# Redesigning a minibinder against an MCP1 transmembrane domain-containing protein

The surface covered by the binder is mostly helical and greasy, with a broad aromatic patch at one end and a mixed strip of valine, isoleucine and charged side chains at the other. A few loops edge it. It belongs to the mitochondrial adapter protein MCP1 transmembrane domain-containing protein from Pseudogymnoascus, and the sequence used may be one domain of it.

Target sequence: MPPPSKVAPTGKVTTYTGPKTFSHRLIGGLILFYSVSYAAKGYIIPGTALYEALQKSWPGGAVHYLWLQEKIVIPVIAIHGVETAIMAYRLAGAGVGAGSGLWWKWIASCLIEGVGSHQRLSALIKGE

Starting binder, a minibinder of 64 residues: MLLFDDEDDDDPYVRFLRKLHSRLFRYILKLFLEGLAPGKNKDFREYARRFREKYRARREGEEQ

Predicted complex (target, then binder):
């Protein structure tokens, strides 16, 4: 349900703001890596570059990483689905046309960053 | 201070999503740590054993 708002301006959004902190860019990068590695999990086998990199760098080794990504995939998909559905709802209320270039920038950002994109959208609405 | 600015609680959307992320993070962290402890997570040990057997047998078949 939409939150009650105090007396606020119309909250029209005409711009996109991207992640401005290193932490937000890092989180986005980690989500992308997870997504690519999950999609490519059939190629993460002994002898491949990605398997060997995980074996060296991941605590617990590559098999631990593969096990963990399987255990968390459904909750991760579910939370991103909720975040994106809420973003689509918020963008409609902010006057961003569905399917527009601006709309896709915010949606893609939400898929990658999650809550960080929502924080920036809220800041834009308030700063207007 | 958590992953996000938690002083700003005037946005119910962000507050709700932050709670969801906190629960997910705790779940992931618990699993991550249990997988590192020897014998702590039976599911991981079975996964690891099957993984090793799968690729040992496959490699032997490939070379023959």
């Amino acid at each position: 349900m939409p939150p009650p708002s105090k007396v606020a301006p119309t909250g029209k959004v005409t711009t996109y703001t991207g992640p401005k902190t290193f932490s937000h860019r890092l989180i986005g990068g980690l989500i992308l890596f997870y997504s690519v590695s999950y999609a490519a999990k059939g190629y993460i086998i002994p002898g491949t570059a990605l398997y060997e990199a995980l074996q060296k760098s991941w605590p617990g080794g590559a098999v631990h990483y593969l096990w963990l990504q399987e255990k968390i995939v459904i909750p991760v998909i579910a939370i991103h689905g909720v975040e994106t559905a809420i973003m689509a709802y918020r963008l409609a209320g902010a006057g961003v046309g569905a399917g527009s270039g601006l709309w896709w920038k915010w949606i893609a950002s939400c898929l990658i960053e999650g809550v960080g994109s929502h924080q920036r959208l809220s800041a834009l609405i308030k700063g207007e | 201070m958590l992953l996000f600015d938690d002083e700003d609680d005037d946005d119910p959307y962000v507050r709700f999503l932050r709670k969801l992320h906190s629960r997910l993070f705790r779940y992931i962290l618990k699993l991550f740590l249990e997988g590192l402890a020897p014998g702590k997570n039976k599911d991981f040990r079975e996964y690891a054993r099957r993984f090793r057997e799968k690729y040992r047998a496959r490699r032997e078949g490939e070379e023959q």

All structures here are models, and whether each mutation helped or hurt binding was likewise computed, never tested by experiment.

The binder lays two helices on the target. Helix 1 runs its leucines, with Ile28 and Phe32, along the target's Ile79, Val76, Ile72, Leu68 and Pro59. Helix 2 sets Phe44, Tyr47 and Phe51 around the target's Val63 and Trp67, while binder Asp43 pairs with the target's Lys71. Ahead of helix 1 is an acidic loop, where Asp8 and Asp11 form salt bridges with the target's Lys126 and Arg90. Each mutant below was built on the incumbent, the best design up to that point.

1. The first mutant put serine in place of Asp11, isoleucine in place of Val14 and glutamine in place of Asn41. It was expected to leave affinity about unchanged, so the starting design stayed the incumbent. Asp11 had held a salt bridge with the target's Arg90 and a hydrogen bond to Ser122; Ser11 kept only a faint contact with Ser122. Ile14 still lay against His118 and Gln119, and Gln41 against Trp67. The lost salt bridge may have been worth little, perhaps because water competes well for exposed charges.

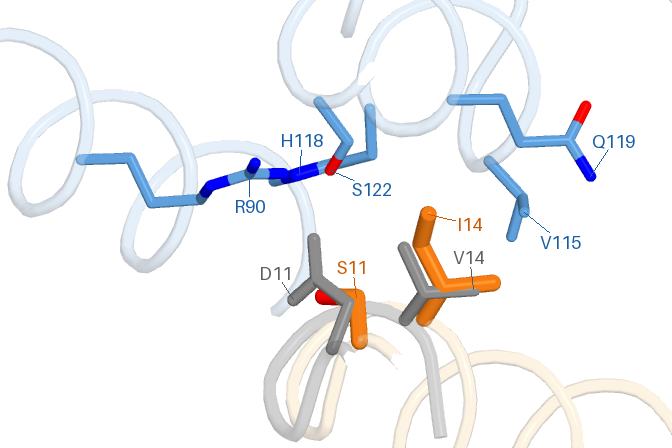
Isoleucine in place of Val14 and serine in place of Asp11, near the target's Arg90, Val115, His118, Gln119 and Ser122; the old side chains are gray, the new ones orange and the target's residues blue. Throughout, dashed lines are the polar contacts of just the one model drawn; the text follows the consensus of the predictions, so the two can differ.

2. Next came tryptophan in place of Phe16, lysine in place of Leu31 and methionine in place of Phe44. No real change in affinity was expected, and the incumbent was kept. Trp16 reached the target's Val82 as well as Ile86, and Met44 held the same three neighbors as Phe44: Val63, His64 and Trp67. Lys31, however, retained only a trace of Leu31's contact with Trp67 and Leu68. Gains and losses may have cancelled, since a charged lysine suits those greasy neighbors less well than leucine.

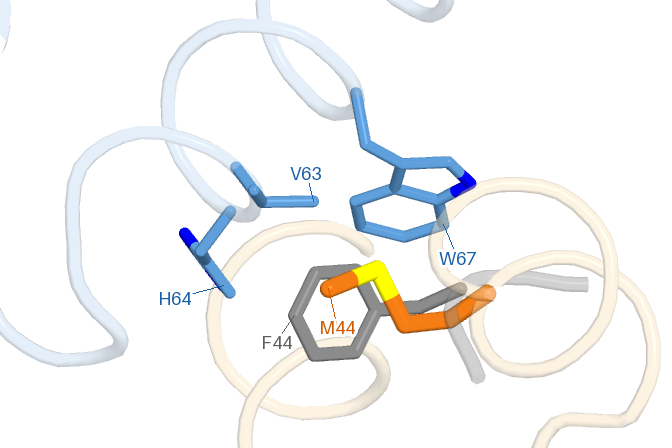
Methionine in place of Phe44, with the target's Val63, His64 and Trp67.

3. This mutant carried proline in place of Asp8, tyrosine in place of Phe44 and tyrosine in place of Arg52. It was expected to enhance affinity and became the new incumbent, so all three mutations were carried forward. Pro8 gave up the salt bridge with the target's Lys126. Tyr44 touched the same residues as Phe44, while Tyr52 met Val63, where Arg52 had touched nothing. The added aromatic surface at position 52 is one plausible source of the gain, though the three mutations were not separated.

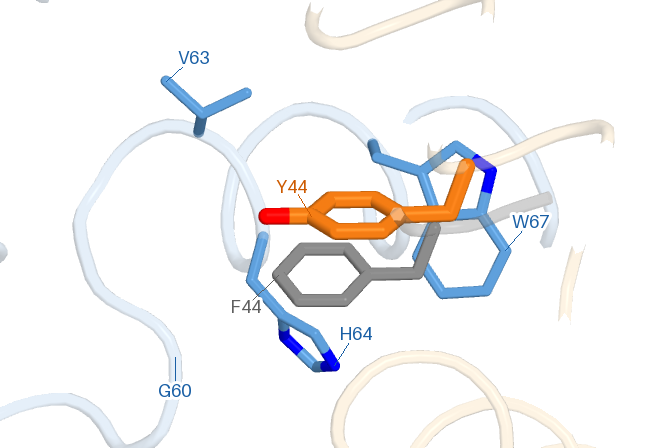
Tyrosine in place of Phe44, with the target's Gly60, Val63, His64 and Trp67.

4. Asparagine in place of Asp6, arginine in place of Leu17 and glutamate in place of Ala48 were tried together. Affinity was expected to stay about the same, and the incumbent was unchanged. Leu17 had rested on the target's Glu83 and His118; Arg17 kept Glu83, exchanged His118 for Val115 and formed no salt bridge. Glu48 gained a fuller contact with Val63, and Asn6, like Asp6, touched nothing. Elsewhere, binder Asp11 lost its bonds to Arg90 and Ser122. Arginine's long side chain may have made up in reach for what it lacked in greasiness.

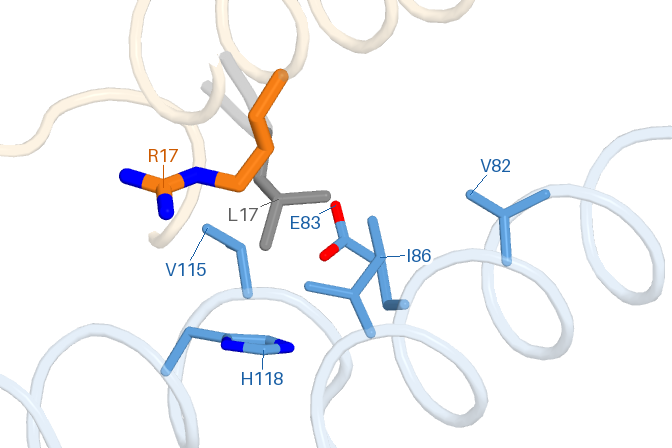
Arginine in place of Leu17, with the target's Val82, Glu83, Ile86, Val115 and His118.

5. Here glutamine replaced Arg18, glutamate replaced His21 and alanine replaced Phe51. The mutant was expected to enhance affinity, and its three mutations joined the incumbent. Gln18 settled against the target's Val115, which Arg18 had only grazed. His21 had hydrogen-bonded to Glu83; the side chain of Glu21 bonded instead to the backbone of Val115, although it sat near Glu83, which is also negative. Ala51 kept Val63 but lost Pro46, Tyr51 and Leu66. The new contacts at 18 and 21 may have outweighed that loss, but nothing isolates them.

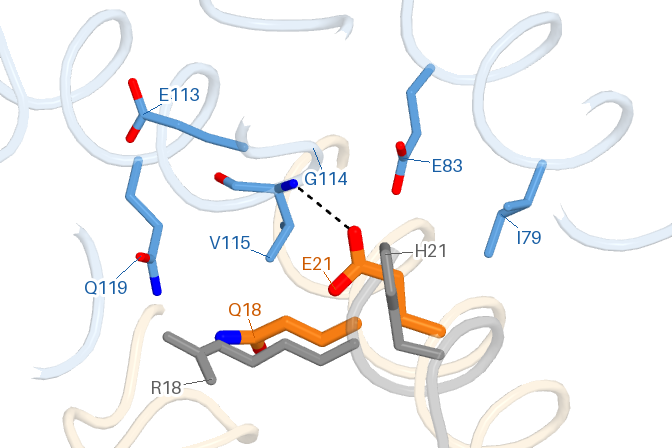
Glutamate in place of His21 and glutamine in place of Arg18, with the target's Ile79, Glu83, Glu113, Gly114, Val115 and Gln119.

6. Phenylalanine in place of Tyr44, phenylalanine in place of Tyr47 and tyrosine in place of Ala51 made up the next mutant. It was expected to reduce affinity, and the incumbent stood. Phe44 and Phe47 kept every neighbor of the tyrosines they replaced. Tyr51 even added contacts with the target's Tyr51 and Leu66 and a side-chain hydrogen bond to the backbone of Ile44, although binder Tyr55 let go of the target's Tyr51. These contacts do not explain the loss; the two missing hydroxyls may have mattered.

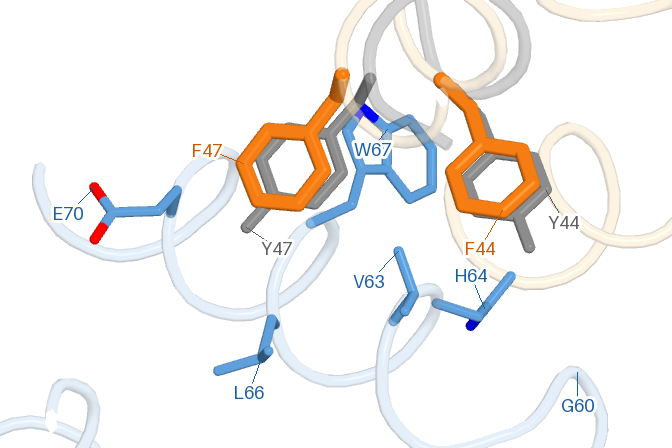
Phenylalanine in place of Tyr47 and of Tyr44, with the target's Gly60, Val63, His64, Leu66, Trp67 and Glu70.

7. Leucine in place of Asp10, alanine in place of Leu36 and glutamine in place of Tyr44 followed. This mutant was expected to reduce affinity greatly, and was dropped. Leu36 had covered the target's Pro59 and His64; Ala36 reached only Pro59. Tyr44 had touched Val63, His64 and Trp67; Gln44 kept Trp67 alone. Leu10 lost a marginal contact with Lys126. The likeliest reason is the loss of greasy and aromatic surface at 36 and 44 together.

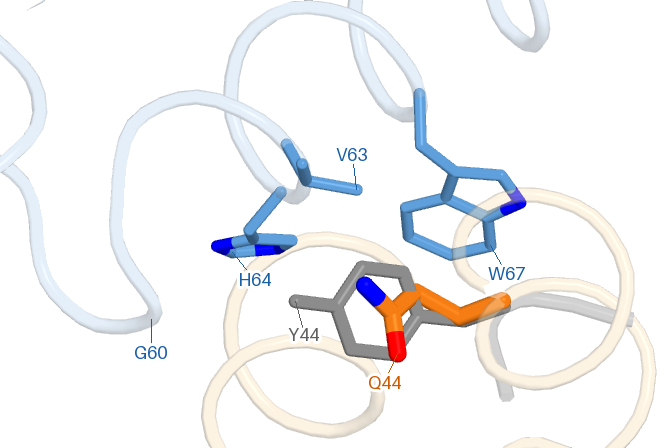
Glutamine in place of Tyr44, with the target's Gly60, Val63, His64 and Trp67.

8. This mutant combined serine in place of Asp5, valine in place of Ile28 and alanine in place of Leu36. It was expected to reduce affinity, leaving the incumbent in place. Position 5 touched nothing before or after, and Val28 still met the target's Ile72. Ala36 lost Pro59 and just brushed His64. Alanine is probably too small to fill the space that leucine had filled, though the valine was not tested apart from it.

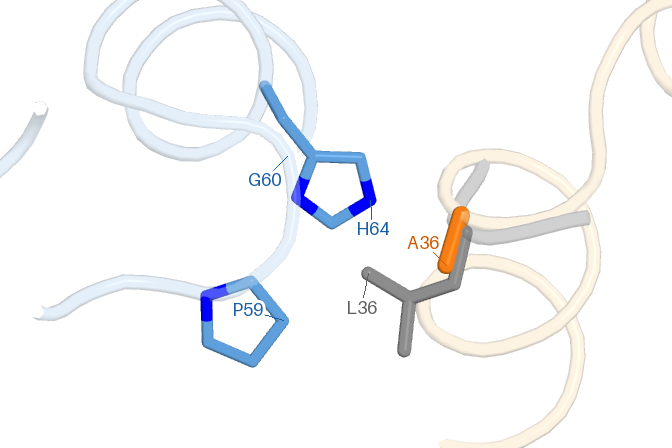
Alanine in place of Leu36, with the target's Pro59, Gly60 and His64.

9. Lysine in place of Leu31, methionine in place of Leu36 and aspartate in place of Tyr52 came next. Affinity was expected to fall, so the incumbent remained. Met36 kept the target's Pro59 and His64 and added Gly60. Lys31 was left with slight contact to Trp67 and Leu68, and Asp52 no longer touched Val63. Two charged side chains in greasy surroundings may account for the drop, even though binder Tyr27 gained a side-chain hydrogen bond to the backbone of the target's Lys71.

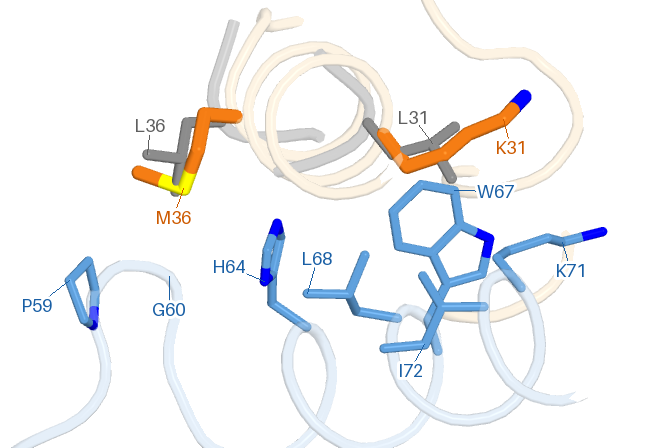
Methionine in place of Leu36 and lysine in place of Leu31, with the target's Pro59, Gly60, His64, Trp67, Leu68, Lys71 and Ile72.

10. The mutations here were methionine in place of Leu24, asparagine in place of Asp43 and serine in place of Tyr47. Together they were expected to reduce affinity greatly, and none was kept. Asp43 had paired with the target's Lys71 and hydrogen-bonded to Trp67; Asn43 did neither. Ser47 lost all of Tyr47's contact with Val63, Leu66 and Trp67, while Met24 lost only Pro75. Neutral asparagine cannot form a salt bridge and serine is far smaller than tyrosine, so both may have contributed.

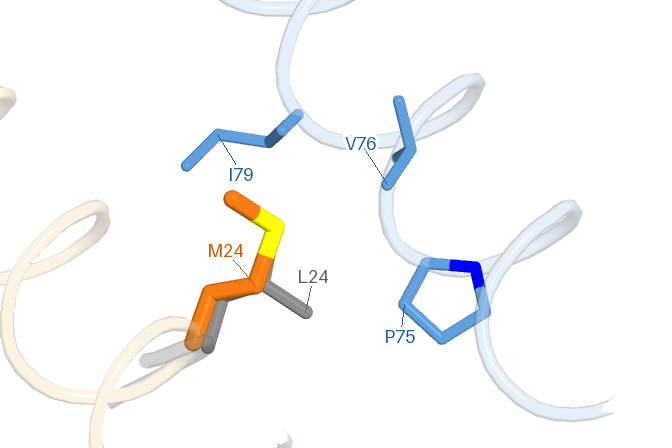
Methionine in place of Leu24, with the target's Pro75, Val76 and Ile79.

11. Phenylalanine in place of Leu20, glutamine in place of Glu21 and valine in place of Leu24 were then combined. The mutant was expected to reduce affinity, and the incumbent held. Phe20 spread from the target's Ile79 onto Ala78 and Val82. Gln21 bonded to Glu83 but lost Ile79, Val115 and the bond to Val115's backbone. Val24 lost Val76. Removing the negative charge beside Glu83 did not rescue the trio, perhaps because the smaller Val24 and the displaced Gln21 covered less of the target.

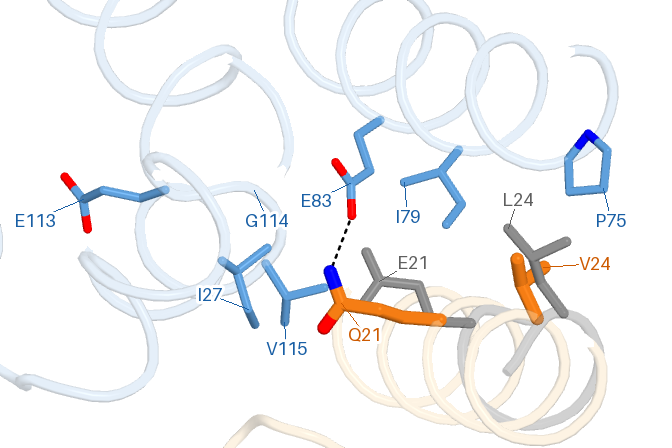
Glutamine in place of Glu21 and valine in place of Leu24, with the target's Ile27, Pro75, Ile79, Glu83, Glu113, Gly114 and Val115.

12. Histidine in place of Glu7, phenylalanine in place of Tyr13 and valine in place of Leu36 formed the next mutant. It too was expected to reduce affinity, and was set aside. Phe13 kept all of Tyr13's neighbors on the target: Ile86, Tyr89 and Arg90. His7 lost a marginal contact with Gln119. Val36 held Pro59 but not His64, and its shorter side chain is a possible reason for the decline.

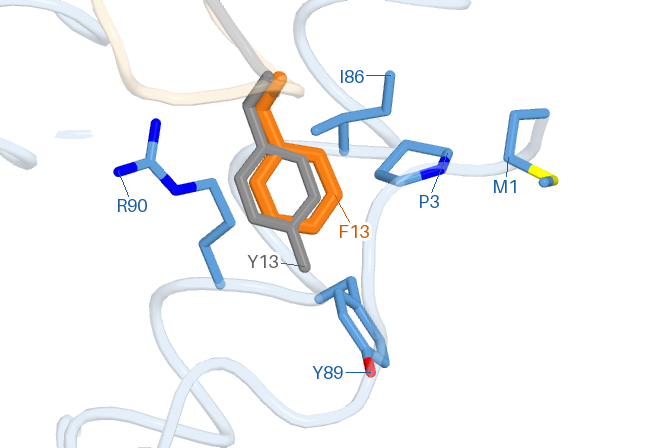
Phenylalanine in place of Tyr13, with the target's Met1, Pro3, Ile86, Tyr89 and Arg90.

13. Alanine in place of Asp10, proline in place of Ile28 and phenylalanine in place of Leu36 were introduced together. A large reduction in affinity was expected, and the incumbent was retained. Pro28 still met the target's Ile72, and Phe36 kept Pro59 but lost His64. Elsewhere, binder Leu24 let go of Pro75 and Val76. Proline tends to disrupt a helix, and position 28 lies well inside helix 1, so a disturbed backbone is a reasonable suspicion.

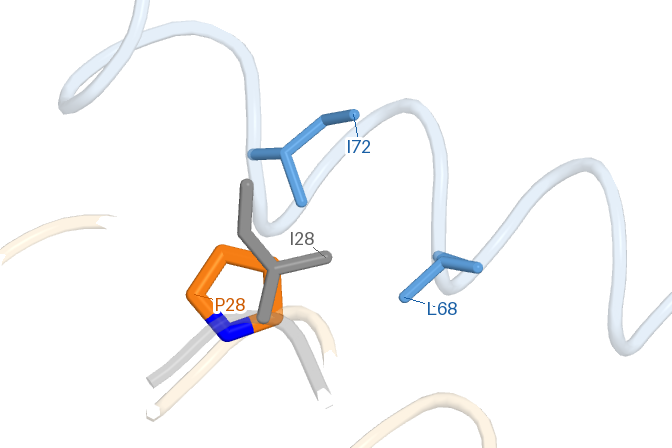
Proline in place of Ile28, with the target's Leu68 and Ile72.

14. This mutant had glutamate in place of Asp5, glutamine in place of Glu7 and, again, arginine in place of Leu17. It was expected to reduce affinity greatly, unlike the earlier mutant with Arg17, and was rejected. Arg17 now formed a salt bridge with the target's Glu83 and kept Val115, but gave up Ile86 and His118. Binder Phe16 also lost Ile86, and Gln18 lost Val115. The new charge pair probably did not repay the lost greasy contact.

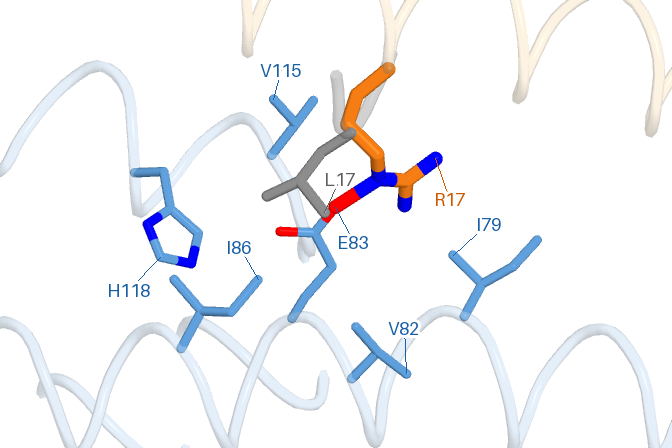
Arginine in place of Leu17, with the target's Ile79, Val82, Glu83, Ile86, Val115 and His118.

15. Glutamine in place of Phe16, leucine in place of Tyr27 and glutamate in place of Tyr44 came next. The mutant was expected to reduce affinity greatly, so the incumbent stayed. Gln16 lost the target's Ile86. Leu27 made firmer contact with Pro75 than Tyr27 had. Glu44 kept Trp67 but lost Val63 and His64. Polar or charged side chains where aromatic ones had been are the probable problem, with the blame unassigned between 16 and 44.

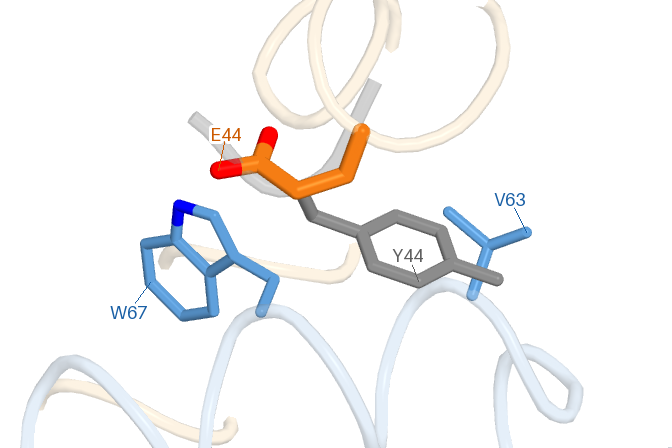
Glutamate in place of Tyr44, with the old binder laid onto the new pose and the target's Val63 and Trp67 drawn.

16. Methionine in place of Leu2 and alanine in place of Asp5 accompanied another glutamate in place of Tyr44. Again affinity was expected to drop greatly, and the incumbent was kept. Positions 2 and 5 touched nothing before or after. Glu44 kept His64 and Trp67 but lost Val63, and neighboring Asp43 lost both its hydrogen bond to Trp67 and its salt bridge with Lys71. Suspicion falls on the charge at 44, though it was not tested alone.

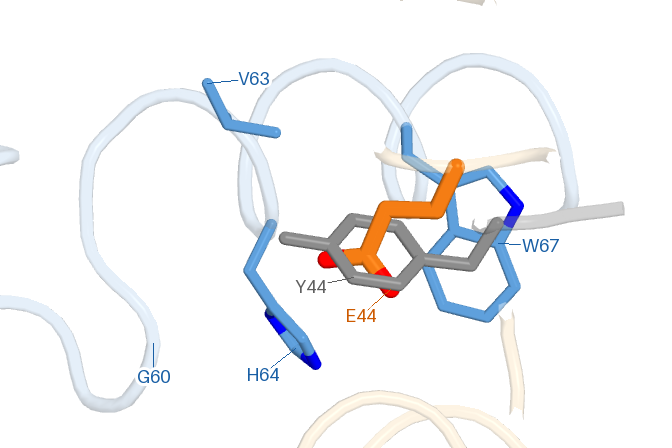
Glutamate in place of Tyr44, with the target's Gly60, Val63, His64 and Trp67.

17. The last mutant placed tyrosine at Leu2, glutamate at Asp5 and glutamate at Asp9. It was expected to make little difference to affinity, and the incumbent was not replaced. Only Asp9 had come near the target, grazing Gln119 and Lys126, and Glu9 lost even that. With almost no contact at stake, a flat result is unsurprising.

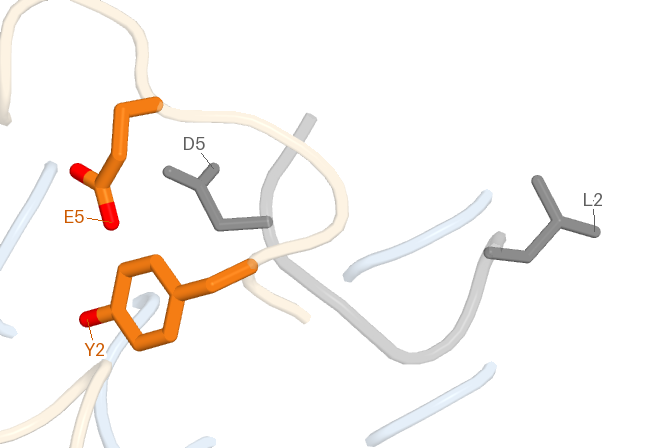
Tyrosine in place of Leu2 and glutamate in place of Asp5, with the old binder laid onto the new pose and no target residue close enough to draw.

The best design was therefore the fifth mutant, which differs from the start by proline at 8, glutamine at 18, glutamate at 21, tyrosine at 44, alanine at 51 and tyrosine at 52. Its predicted affinity is far better than that of the starting design.

Final binder: MLLFDDEPDDDPYVRFLQKLESRLFRYILKLFLEGLAPGKNKDYREYARRAYEKYRARREGEEQ

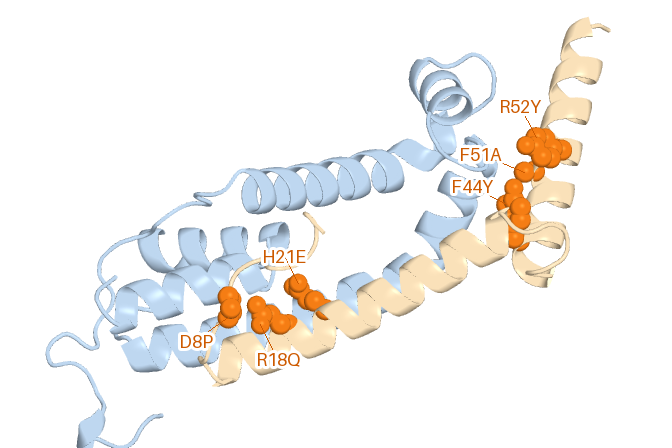
The whole final complex, with the target pale blue, the binder pale orange and the side chains that differ from the start shown as orange spheres.

What this target wants, as far as the predictions go, is a greasy helix 1 and an aromatic helix 2. Along helix 1, they favor keeping leucine at 24 and 36 and isoleucine at 28. Every replacement at these positions came in a losing mutant, including alanine, valine, methionine and phenylalanine at 36, though always with other mutations. Leucine also looks the safer choice at 17 and 31, where a positive charge was tolerated once and accompanied a loss once.

On helix 2, position 44 faces the target's Val63, His64 and Trp67 and favors an aromatic side chain, with tyrosine the leading choice. Methionine passed without harm in one mutant, but glutamine and glutamate appeared only in large losses. Tyrosine at 47 and 52 and aspartate at 43, opposite the target's Lys71, also merit keeping. Alanine at 51 did well despite touching less, a reminder that more contact is not always better.

At 21, glutamate was favored even beside the target's Glu83, which its contacts only partly explain. The acidic loop is more forgiving: salt bridges from 8 and 11 were lost without a predicted penalty, and changes at 2, 5 and 9 made little difference when tried together. The things to avoid are charge against the patch around Trp67, small side chains at 36 and 47, and proline inside helix 1. Since most mutations were tried in threes, each of these lessons is a lead to test singly.